The target was a plasmid-derived single-stranded DNA-binding protein from Dyadobacter.

Target sequence: MQNLTIIGNLGDDAKQVDLKDWKPFLAFSVACTRKNKAGESLTQWYNCRTSNLALLEHLTKGKKLHISGRPDFSTFTDKDGEAKVSVNISVDRIDLI

Starting antibody Fv, with heavy chain (HC) and light chain (LC) each numbered sequentially: VH: EVQLVESGGGLVQPGGSLRLSCAASGYTFTDYPIHWVRQAPGKGLEWIGGINLEYDRIIFSPKFKGRFTISADTSKNTAYLQMNSLRAEDTAVYYCAREEGEGSLAYWGQGTLVTVSS VL: DIQMTQSPSSLSASVGDRVTITCRASSSDFLLDVHWYQQKPGKAPKLLIYSYNTLASGVPSRFSGSRSGTDFTLTISSLQPEDFATYYCQQSLFGVTFGQGTKVEIK

The predicted pose of the binder on its target:
Amino acid sequence: MQNLTIIGNLGDDAKQVDLKDWKPFLAFSVACTRKNKAGESLTQWYNCRTSNLALLEHLTKGKKLHISGRPDFSTFTDKDGEAKVSVNISVDRIDLI
Amino acid sequence: EVQLVESGGGLVQPGGSLRLSCAASGYTFTDYPIHWVRQAPGKGLEWIGGINLEYDRIIFSPKFKGRFTISADTSKNTAYLQMNSLRAEDTAVYYCAREEGEGSLAYWGQGTLVTVSS
Amino acid sequence: DIQMTQSPSSLSASVGDRVTITCRASSSDFLLDVHWYQQKPGKAPKLLIYSYNTLASGVPSRFSGSRSGTDFTLTISSLQPEDFATYYCQQSLFGVTFGQGTKVEIK
Repeated sequence: MQNLTIIGNLGDDAKQVDLKDWKPFLAFSVACTRKNKAGESLTQWYNCRTSNLALLEHLTKGKKLHISGRPDFSTFTDKDGEAKVSVNISVDRIDLI
Repeated sequence: EVQLVESGGGLVQPGGSLRLSCAASGYTFTDYPIHWVRQAPGKGLEWIGGINLEYDRIIFSPKFKGRFTISADTSKNTAYLQMNSLRAEDTAVYYCAREEGEGSLAYWGQGTLVTVSS
Repeated sequence: DIQMTQSPSSLSASVGDRVTITCRASSSDFLLDVHWYQQKPGKAPKLLIYSYNTLASGVPSRFSGSRSGTDFTLTISSLQPEDFATYYCQQSLFGVTFGQGTKVEIK
């Protein structure tokens, strides 16, 4: 079993996805910001999905969330050609704070 | 051999109704979603909606929800598109297509022409 | 609500030319993916590329796909006479949306 727990803010309104797996779910991204030893802000983005469709109208840009779920990691190349890791969470629990 | 054959197109007056059929063969019908896509003369492709019988799910483009319905008869390996309150802008070739996954449409029928005209 | 904008809308090229068609998504999403279709006059569309860069069965290797951010690209490395067609991109994350199409004409 793998579990990842985060507290962060929605980057944009959640959107309903109907076709990926034909089981509809909400997709949204959560930003977690911390400071490094030099005092610089570092933001980690988490790509989240939840099957709780009733949350669509509540998961709006800027909302603060406590999320736990099952992580999955994938790679992509950003616009500058750099390899990056996408951190994906299949949400088991969401609390709006 | 996977085959999809659309039928039921024709001439219909505005405000009328028409039911299109998509007869499928060469595979287990309930294992793959069927989508409906139309193309007005000289125009691009426009998705209408789809049906996935494995999960008992039907999805629609918001543009067509309420006027069009999608159904299937598994005993006949046939999907249906019921079109109501037809308008001139609904004139198009209507295709059915089988999804292979992630919304990719690998198998298409030949299309059936629907003409909505006074 | 994702729009897919193709460029160019049409192009003319000679046999043997390298042809590039771009499809831009109106917004980014981590699940976003794009498929490419070829359509010849009077025929149904044919799947060329799925998952932005995987060739469909039977598709010649001169076709390729790539992605950079929200920009998806279809490339024909050496245009052949049978490649005269209209090309469409398609996303399928938030319903299905097709690009408006790119007509490729042989000079």

All structures and outcomes here are computed predictions, and none has been tested by experiment.

## Variant 1: CDR-H2 and CDR-L1

HC I51V + LC D29N + LC L31M was applied to the starting design. HC I51 had grazed target W22, LC D29 had grazed target A27, and LC L31 had rested against target F25.

The variant ranked about the same, so the starting design was kept. HC V51 and LC N29 remained marginal contacts, while LC M31 reached target R49 as well as F25. The replacements may each have mattered little, or their effects may have cancelled.

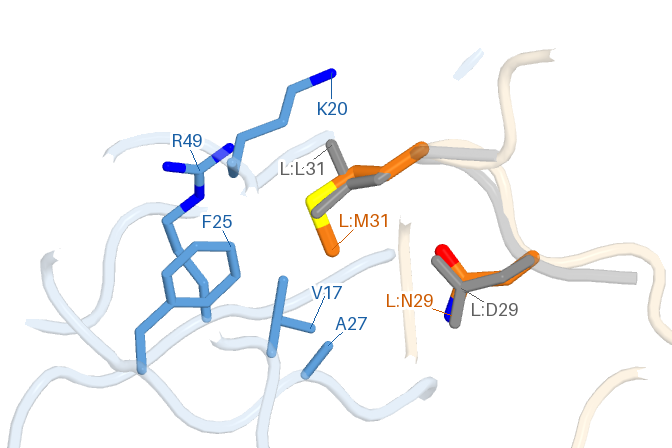
LC L31M and LC D29N near target V17, K20, F25, A27 and R49, with old side chains gray, new ones orange and target residues blue. These views use one predicted model apiece and draw its polar contacts as dashes; the description keeps to bonds found in a majority of the models.

## Variant 2: CDR-H2 and CDR-L1

In HC N52S + HC Y55I + LC D29N, both HC positions bordered target W22, and HC Y55 also touched target K23. LC D29 had only brushed target A27.

Predicted affinity was much higher, and this became the best design so far. The smaller HC S52 and I55 kept their predecessors' partners. LC N29 hydrogen-bonded to the backbone of target A27, and LC F30 gained contact with target F28.

An asparagine amide can donate a hydrogen bond, which a charged aspartate cannot. However, D29N had made no such bond in variant 1, so the HC replacements may have helped the antibody settle differently. No single replacement could be credited.

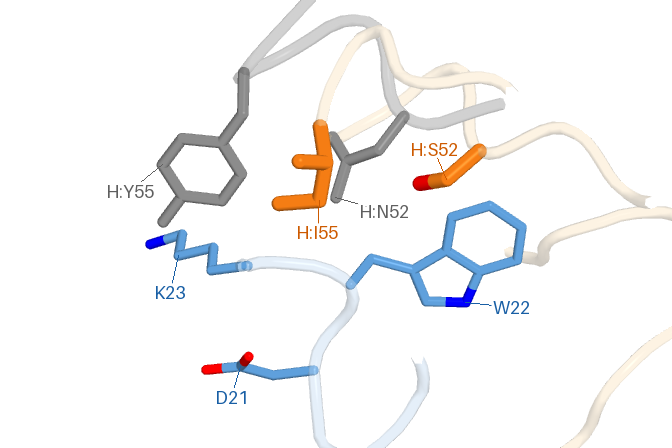
HC Y55I and HC N52S beside target D21, W22 and K23.

## Variant 3: HC position 102

HC E102I replaced a CDR-H3 glutamate that lay against target K20 and formed a salt bridge with it.

The variant ranked far lower and was set aside. HC I102 made no lasting contact with the target. Isoleucine cannot pair with a lysine's positive charge, so losing the salt bridge was the likely cost.

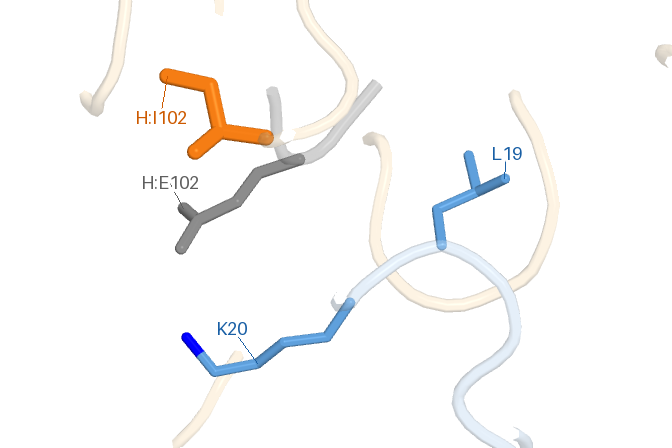
HC E102I near target L19 and K20.

## Variant 4: LC position 31

LC L31F put an aromatic ring in CDR-L1, where leucine had touched target F25.

Predicted affinity was essentially unchanged, and the replacement was not kept. LC F31 spread across target V17, F25 and A27, but HC I59 lost contact with target D18. This hydrophobic patch apparently had room for a ring, though covering more of it brought no net benefit.

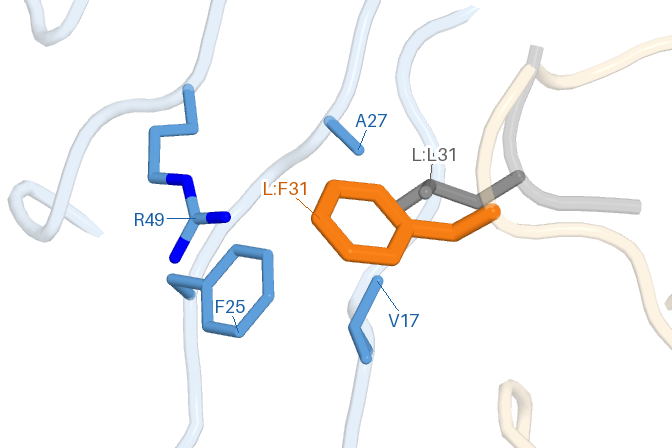
LC L31F with target V17, F25, A27 and R49.

## Variant 5: HC position 50

HC G50P replaced a glycine at the start of CDR-H2 that lay just within reach of target W22.

This was expected to reduce affinity sharply, and it was dropped. The antibody could no longer be placed reliably on the target. Proline restricts the backbone, removes its amide hydrogen and adds bulk, any of which could have disturbed the surface holding target W22.

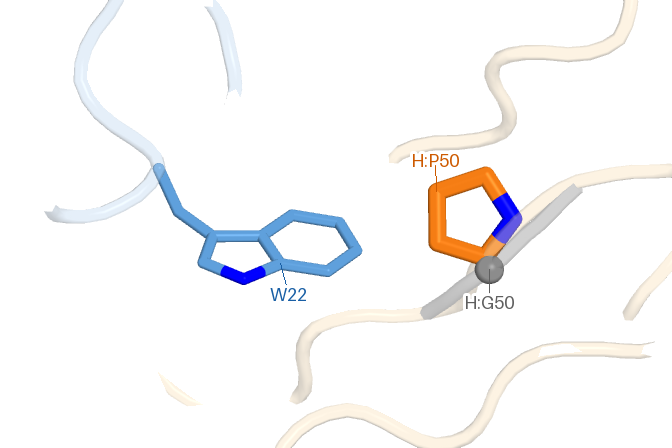
HC G50P near target W22, with the variant laid onto the earlier design's pose.

## Variant 6: CDR-H2 and CDR-L1

HC I55V + LC F30T shrank two side chains. HC I55 had touched target W22 and K23, while LC F30 had covered target A27, F28, N47 and C48.

The pair ranked far below the best design so far and was discarded. HC V55 no longer reached target K23, and LC T30 only skimmed target N47 and S86. The hydrogen bonds from HC R57 and LC N29 to the target backbone disappeared, and HC E102 came close to the similarly charged target D21. Losing the broad phenyl ring plausibly loosened the fit, although the shorter valine may have contributed.

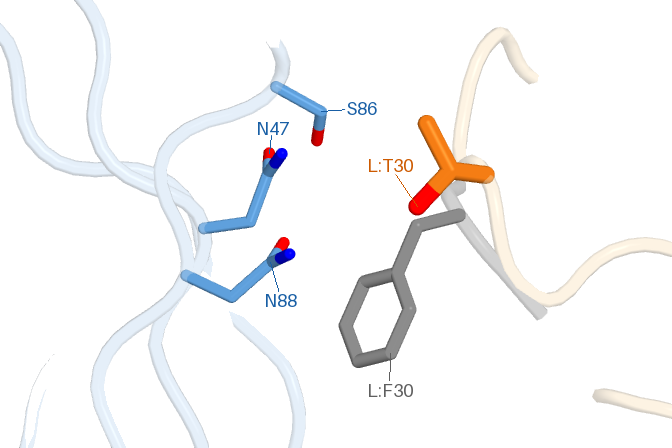
LC F30T near target N47, S86 and N88, with the old binder laid onto the new pose.

## Variant 7: CDR-H2 and CDR-L1

Next came HC S52Y + HC R57L + LC F30P. HC S52 had sat against target W22, and LC F30 against target A27, F28, N47 and C48. HC R57 had formed a salt bridge with target D18, hydrogen-bonded to the W22 backbone, and touched W22 and P24.

Predicted affinity was far lower, and none of these replacements was kept. No dependable binding arrangement emerged. Tyrosine could have crowded target W22, leucine could not supply arginine's polar bonds, and proline could have bent CDR-L1, but these possibilities could not be separated.

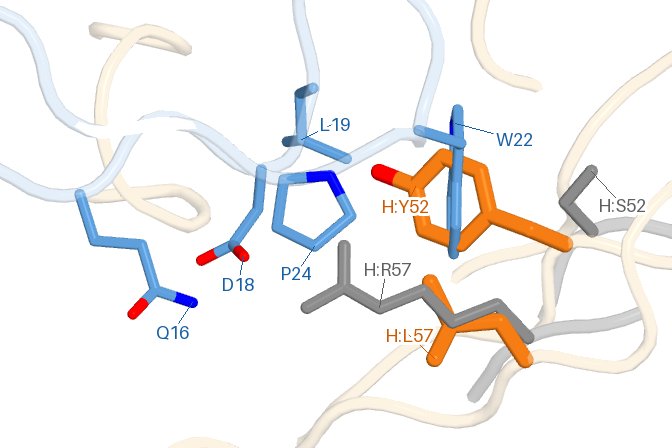
HC R57L and HC S52Y near target Q16, D18, L19, W22 and P24, with the variant laid onto the earlier design's pose.

## Variant 8: CDR-H2 and CDR-L1

HC I59L + LC L31M exchanged hydrophobic side chains for others of similar size. HC I59 had contacted target D18, L19 and W22, and LC L31 had contacted target F25.

The variant ranked higher and became the best design so far. HC L59 kept the same partners, while LC M31 extended over target V17, F25 and A27. HC E102 also gained a backbone-to-backbone hydrogen bond with target L19.

Flexible methionine may have followed the patch without disturbing contacts elsewhere. Yet L31M had been part of the neutral variant 1, and phenylalanine had reached the same patch without benefit, so the gain could be assigned only to the pair.

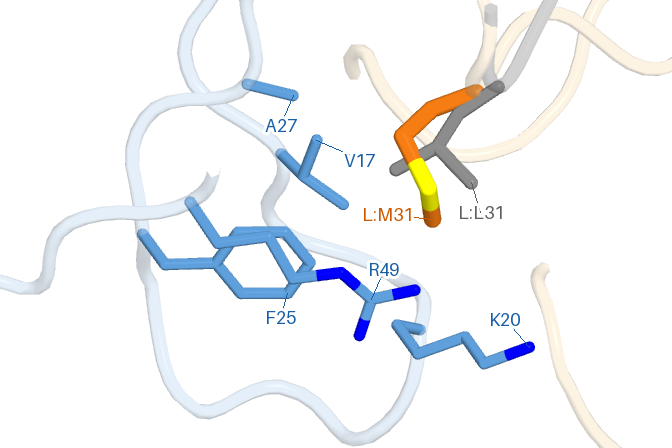
LC L31M with target V17, K20, F25, A27 and R49.

## Variant 9: CDR-H2 and CDR-H3

HC L59M + HC G103I altered the leucine touching target D18, L19 and W22, together with a glycine that grazed target L19.

The combination was expected to reduce affinity greatly and was not adopted. Its position on the target was uncertain. Isoleucine may have crowded target L19 or denied CDR-H3 a shape available to glycine, though the milder methionine replacement could not be cleared.

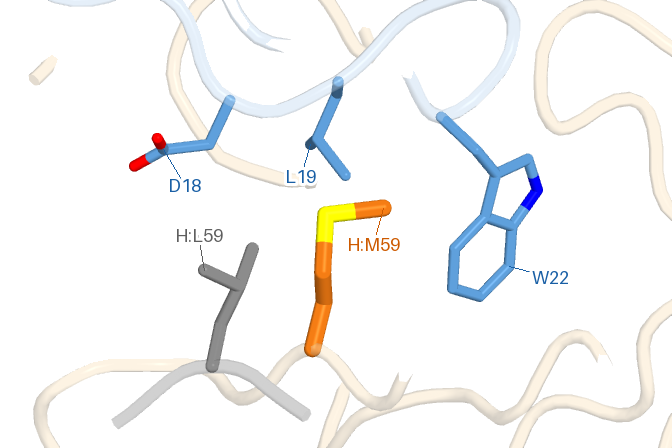
HC L59M with target D18, L19 and W22.

## Variant 10: CDR-H2 and CDR-L3

HC L59E + LC L93F + LC V96L changed residues around target L19. HC L59 had touched target D18, L19 and W22, and LC V96 had brushed target L19. LC L93 had lain against target L19 and K20, with backbone-to-backbone hydrogen bonds to D18 and L19.

This variant ranked much lower, leaving the best design so far in place. The modelled complex was too uncertain to read. Glutamate would have brought negative charge beside target D18 and into hydrophobic surroundings, while the larger LC side chains may have overfilled the space.

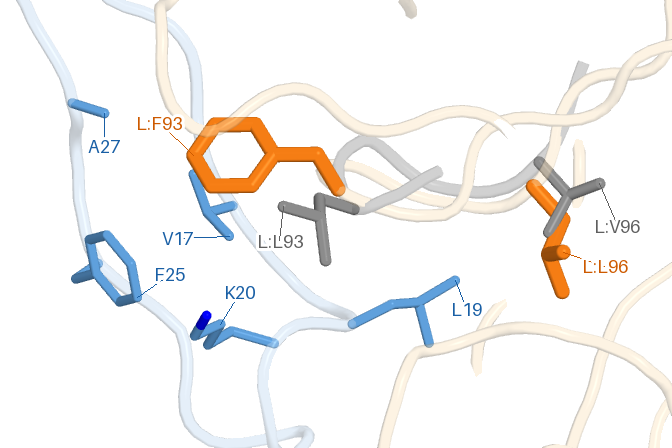
LC L93F and LC V96L near target V17, L19, K20, F25 and A27, with the variant laid onto the earlier design's pose.

## Variant 11: HC position 51

HC I51V, now tried alone, shortened a residue that had only glancing contact with target W22.

Predicted affinity was much lower, so isoleucine stayed. HC V51 still grazed target W22, but LC L93 shifted to target V17, losing its contacts with L19 and K20 and its backbone bond to L19. The local contacts did not explain so large a drop. Since variant 1 had included I51V without a net loss, its effect may have depended on the rest of the sequence.

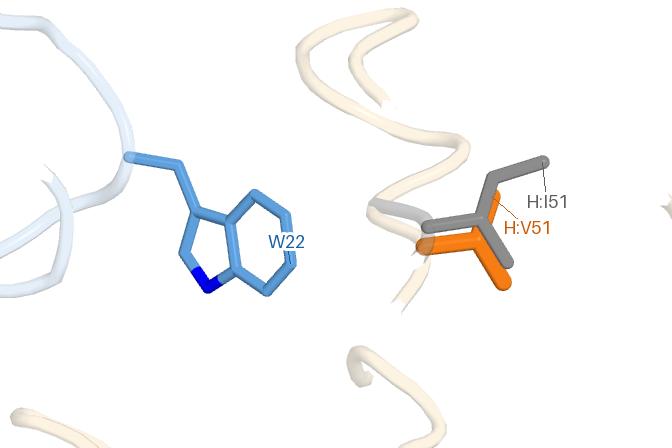
HC I51V near target W22.

## Variant 12: CDR-H3

HC E99R + HC E102D replaced two glutamates. HC E99 had hydrogen-bonded to target W22, and HC E102 had paired with target K20 and bonded to the L19 backbone.

The variant ranked far lower and was abandoned, with no trustworthy placement on the target. Arginine cannot take over glutamate's role as a hydrogen-bond acceptor, and it added positive charge near target K20. Aspartate kept the negative charge but may have been too short. Either could have been responsible.

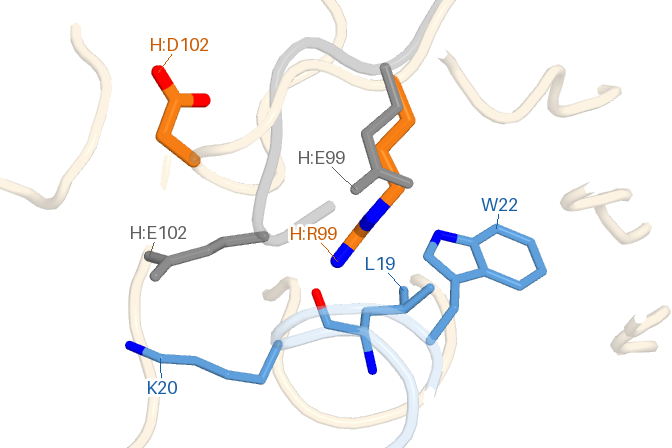
HC E99R and HC E102D near target L19, K20 and W22, with the variant laid onto the earlier design's pose.

## Variant 13: CDR-H1, CDR-H2 and CDR-L3

In HC P33L + HC L59H + LC L93R, the proline had rested against target W22, and HC L59 against target D18, L19 and W22. LC L93 had touched target L19 and K20 and bonded to the backbone of D18 and L19.

Predicted affinity was far lower, and the set was rejected. The binding mode was unresolved. The HC replacements may have reshaped the hollow around target W22, while LC R93 would have put positive charge near target K20.

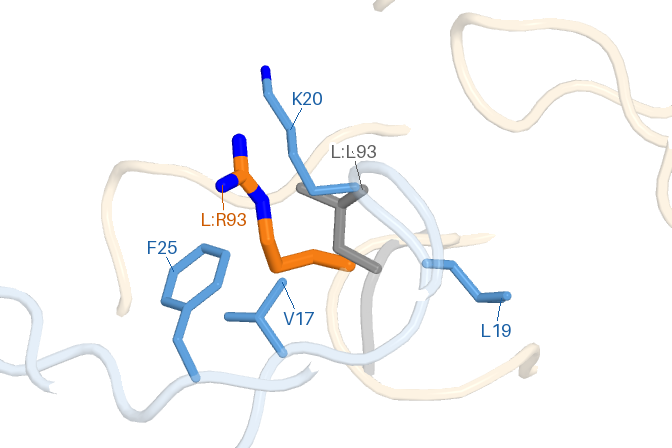
LC L93R near target V17, L19, K20 and F25, with the variant laid onto the earlier design's pose.

## Variant 14: HC position 52

HC S52T added a methyl group to the serine lying against target W22.

The replacement was expected to reduce affinity substantially, so serine was retained. No reliable complex was predicted. The larger asparagine had been accommodated in the starting design, so size alone was an unlikely explanation. Threonine branches next to the backbone, and that shape may have fitted poorly here.

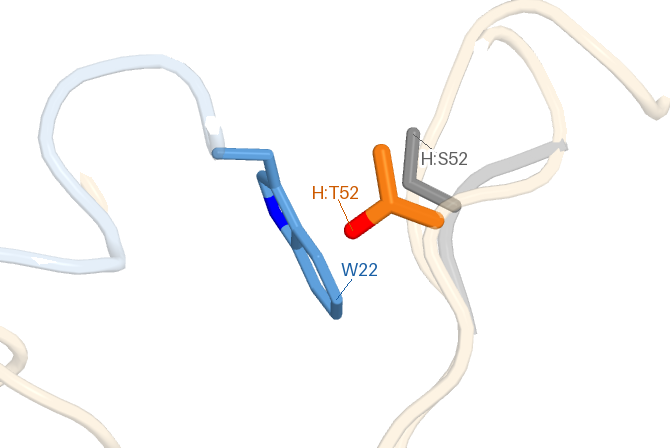
HC S52T beside target W22, with the variant laid onto the earlier design's pose.

## Variant 15: HC position 57

HC R57I replaced the arginine that paired with target D18, hydrogen-bonded to the W22 backbone and touched P24.

It ranked far lower and was not carried forward. The antibody again lacked a well-defined position. Like leucine in variant 7, isoleucine offered neither charge nor side-chain hydrogen bonds, suggesting that this site needed arginine's long reach and polar tip.

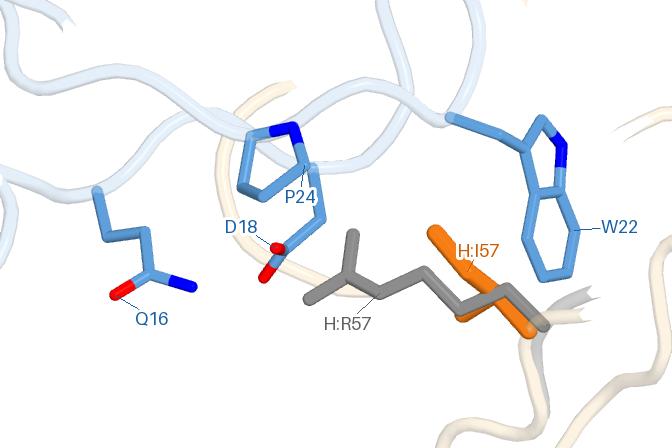
HC R57I near target Q16, D18, W22 and P24, with the variant laid onto the earlier design's pose.

## Variant 16: LC position 28

LC S28L enlarged a CDR-L1 residue that had faint contact with target D12.

The ranking hardly moved, and serine was kept. LC L28 stayed just as peripheral, probably leaving its added hydrophobic surface little to meet. Elsewhere, LC M31 gained target K20, while LC N29 lost target K15 and HC E102 lost its backbone bond to target L19.

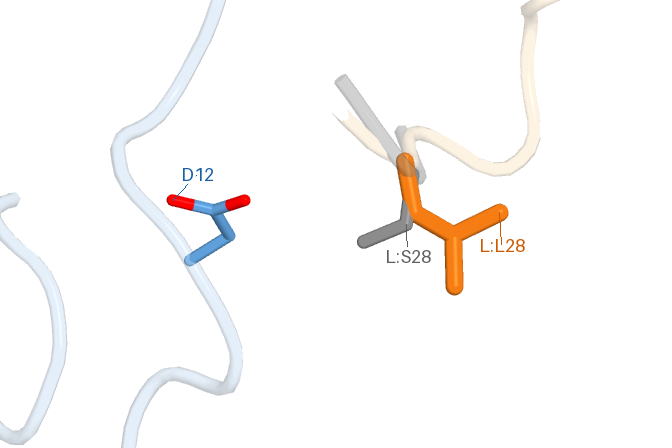
LC S28L near target D12.

## Variant 17: LC position 94

LC F94E put a negative charge in CDR-L3, where phenylalanine had lain along target K15, Q16 and V17.

Predicted affinity was higher, and the replacement was kept. LC E94 touched target K15 and Q16 only lightly. LC M31 gained target K20 and LC S92 gained target L19, while LC L93 lost contact with target L19 and its backbone bonds to D18 and L19.

Glutamate may have suited the polar surroundings and the positive charge of target K15, but no salt bridge appeared. The contacts did not clearly explain the gain.

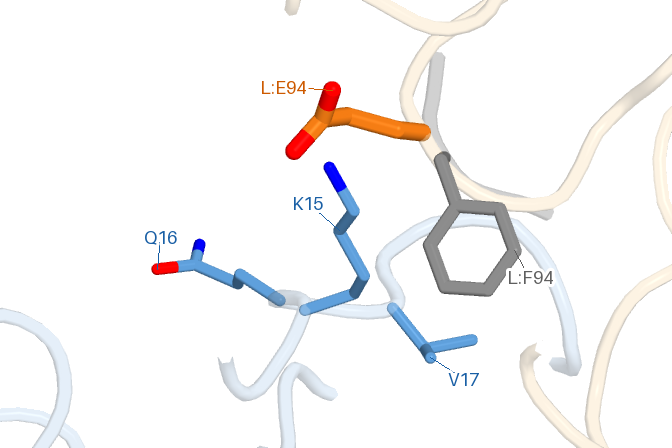
LC F94E near target K15, Q16 and V17.

## The final design and what the target favors

Variant 17 was the best overall, carrying HC N52S + HC Y55I + HC I59L + LC D29N + LC L31M + LC F94E. It ranked far higher than the starting design, and its interface was predicted with confidence.

Final sequence: VH: EVQLVESGGGLVQPGGSLRLSCAASGYTFTDYPIHWVRQAPGKGLEWIGGISLEIDRILFSPKFKGRFTISADTSKNTAYLQMNSLRAEDTAVYYCAREEGEGSLAYWGQGTLVTVSS VL: DIQMTQSPSSLSASVGDRVTITCRASSSNFMLDVHWYQQKPGKAPKLLIYSYNTLASGVPSRFSGSRSGTDFTLTISSLQPEDFATYYCQQSLEGVTFGQGTKVEIK

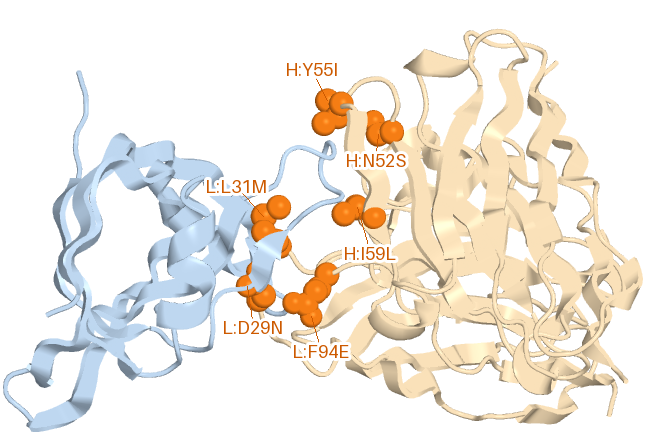
The whole final complex, with the target pale blue, the binder pale orange and side chains that differ from the start as orange spheres.

The predictions favored a close fit around the target loop from D18 to P24. Target W22 was surrounded by HC P33, H35, S52, I55, R57 and L59, with a hydrogen bond from HC E99. The preferred lining included a small, unbranched residue at HC 52 and medium-sized aliphatic residues at HC 55 and 59. The best-supported charge requirements, each tested by a single replacement, were arginine at HC 57 for target D18 and glutamate at HC 102 for target K20.

On the neighboring target strands, the favored design used LC N29 to bond to the A27 backbone, aromatic LC F30 to cover A27, F28, N47 and C48, and flexible, hydrophobic LC M31 over V17, F25 and A27. These preferences rested largely on combined replacements. At LC 94, glutamate was favored over phenylalanine despite making less contact, while extra bulk at LC 28 or 31 gave no predicted advantage.

The predictions argued against hydrophobic replacements for the salt-bridging residues, proline at HC 50, threonine at HC 52 and, in the later sequence, valine at HC 51. Combinations that removed the LC F30 ring, or added bulk or charge around target L19 and W22, were also disfavored, although their individual replacements were not tested alone.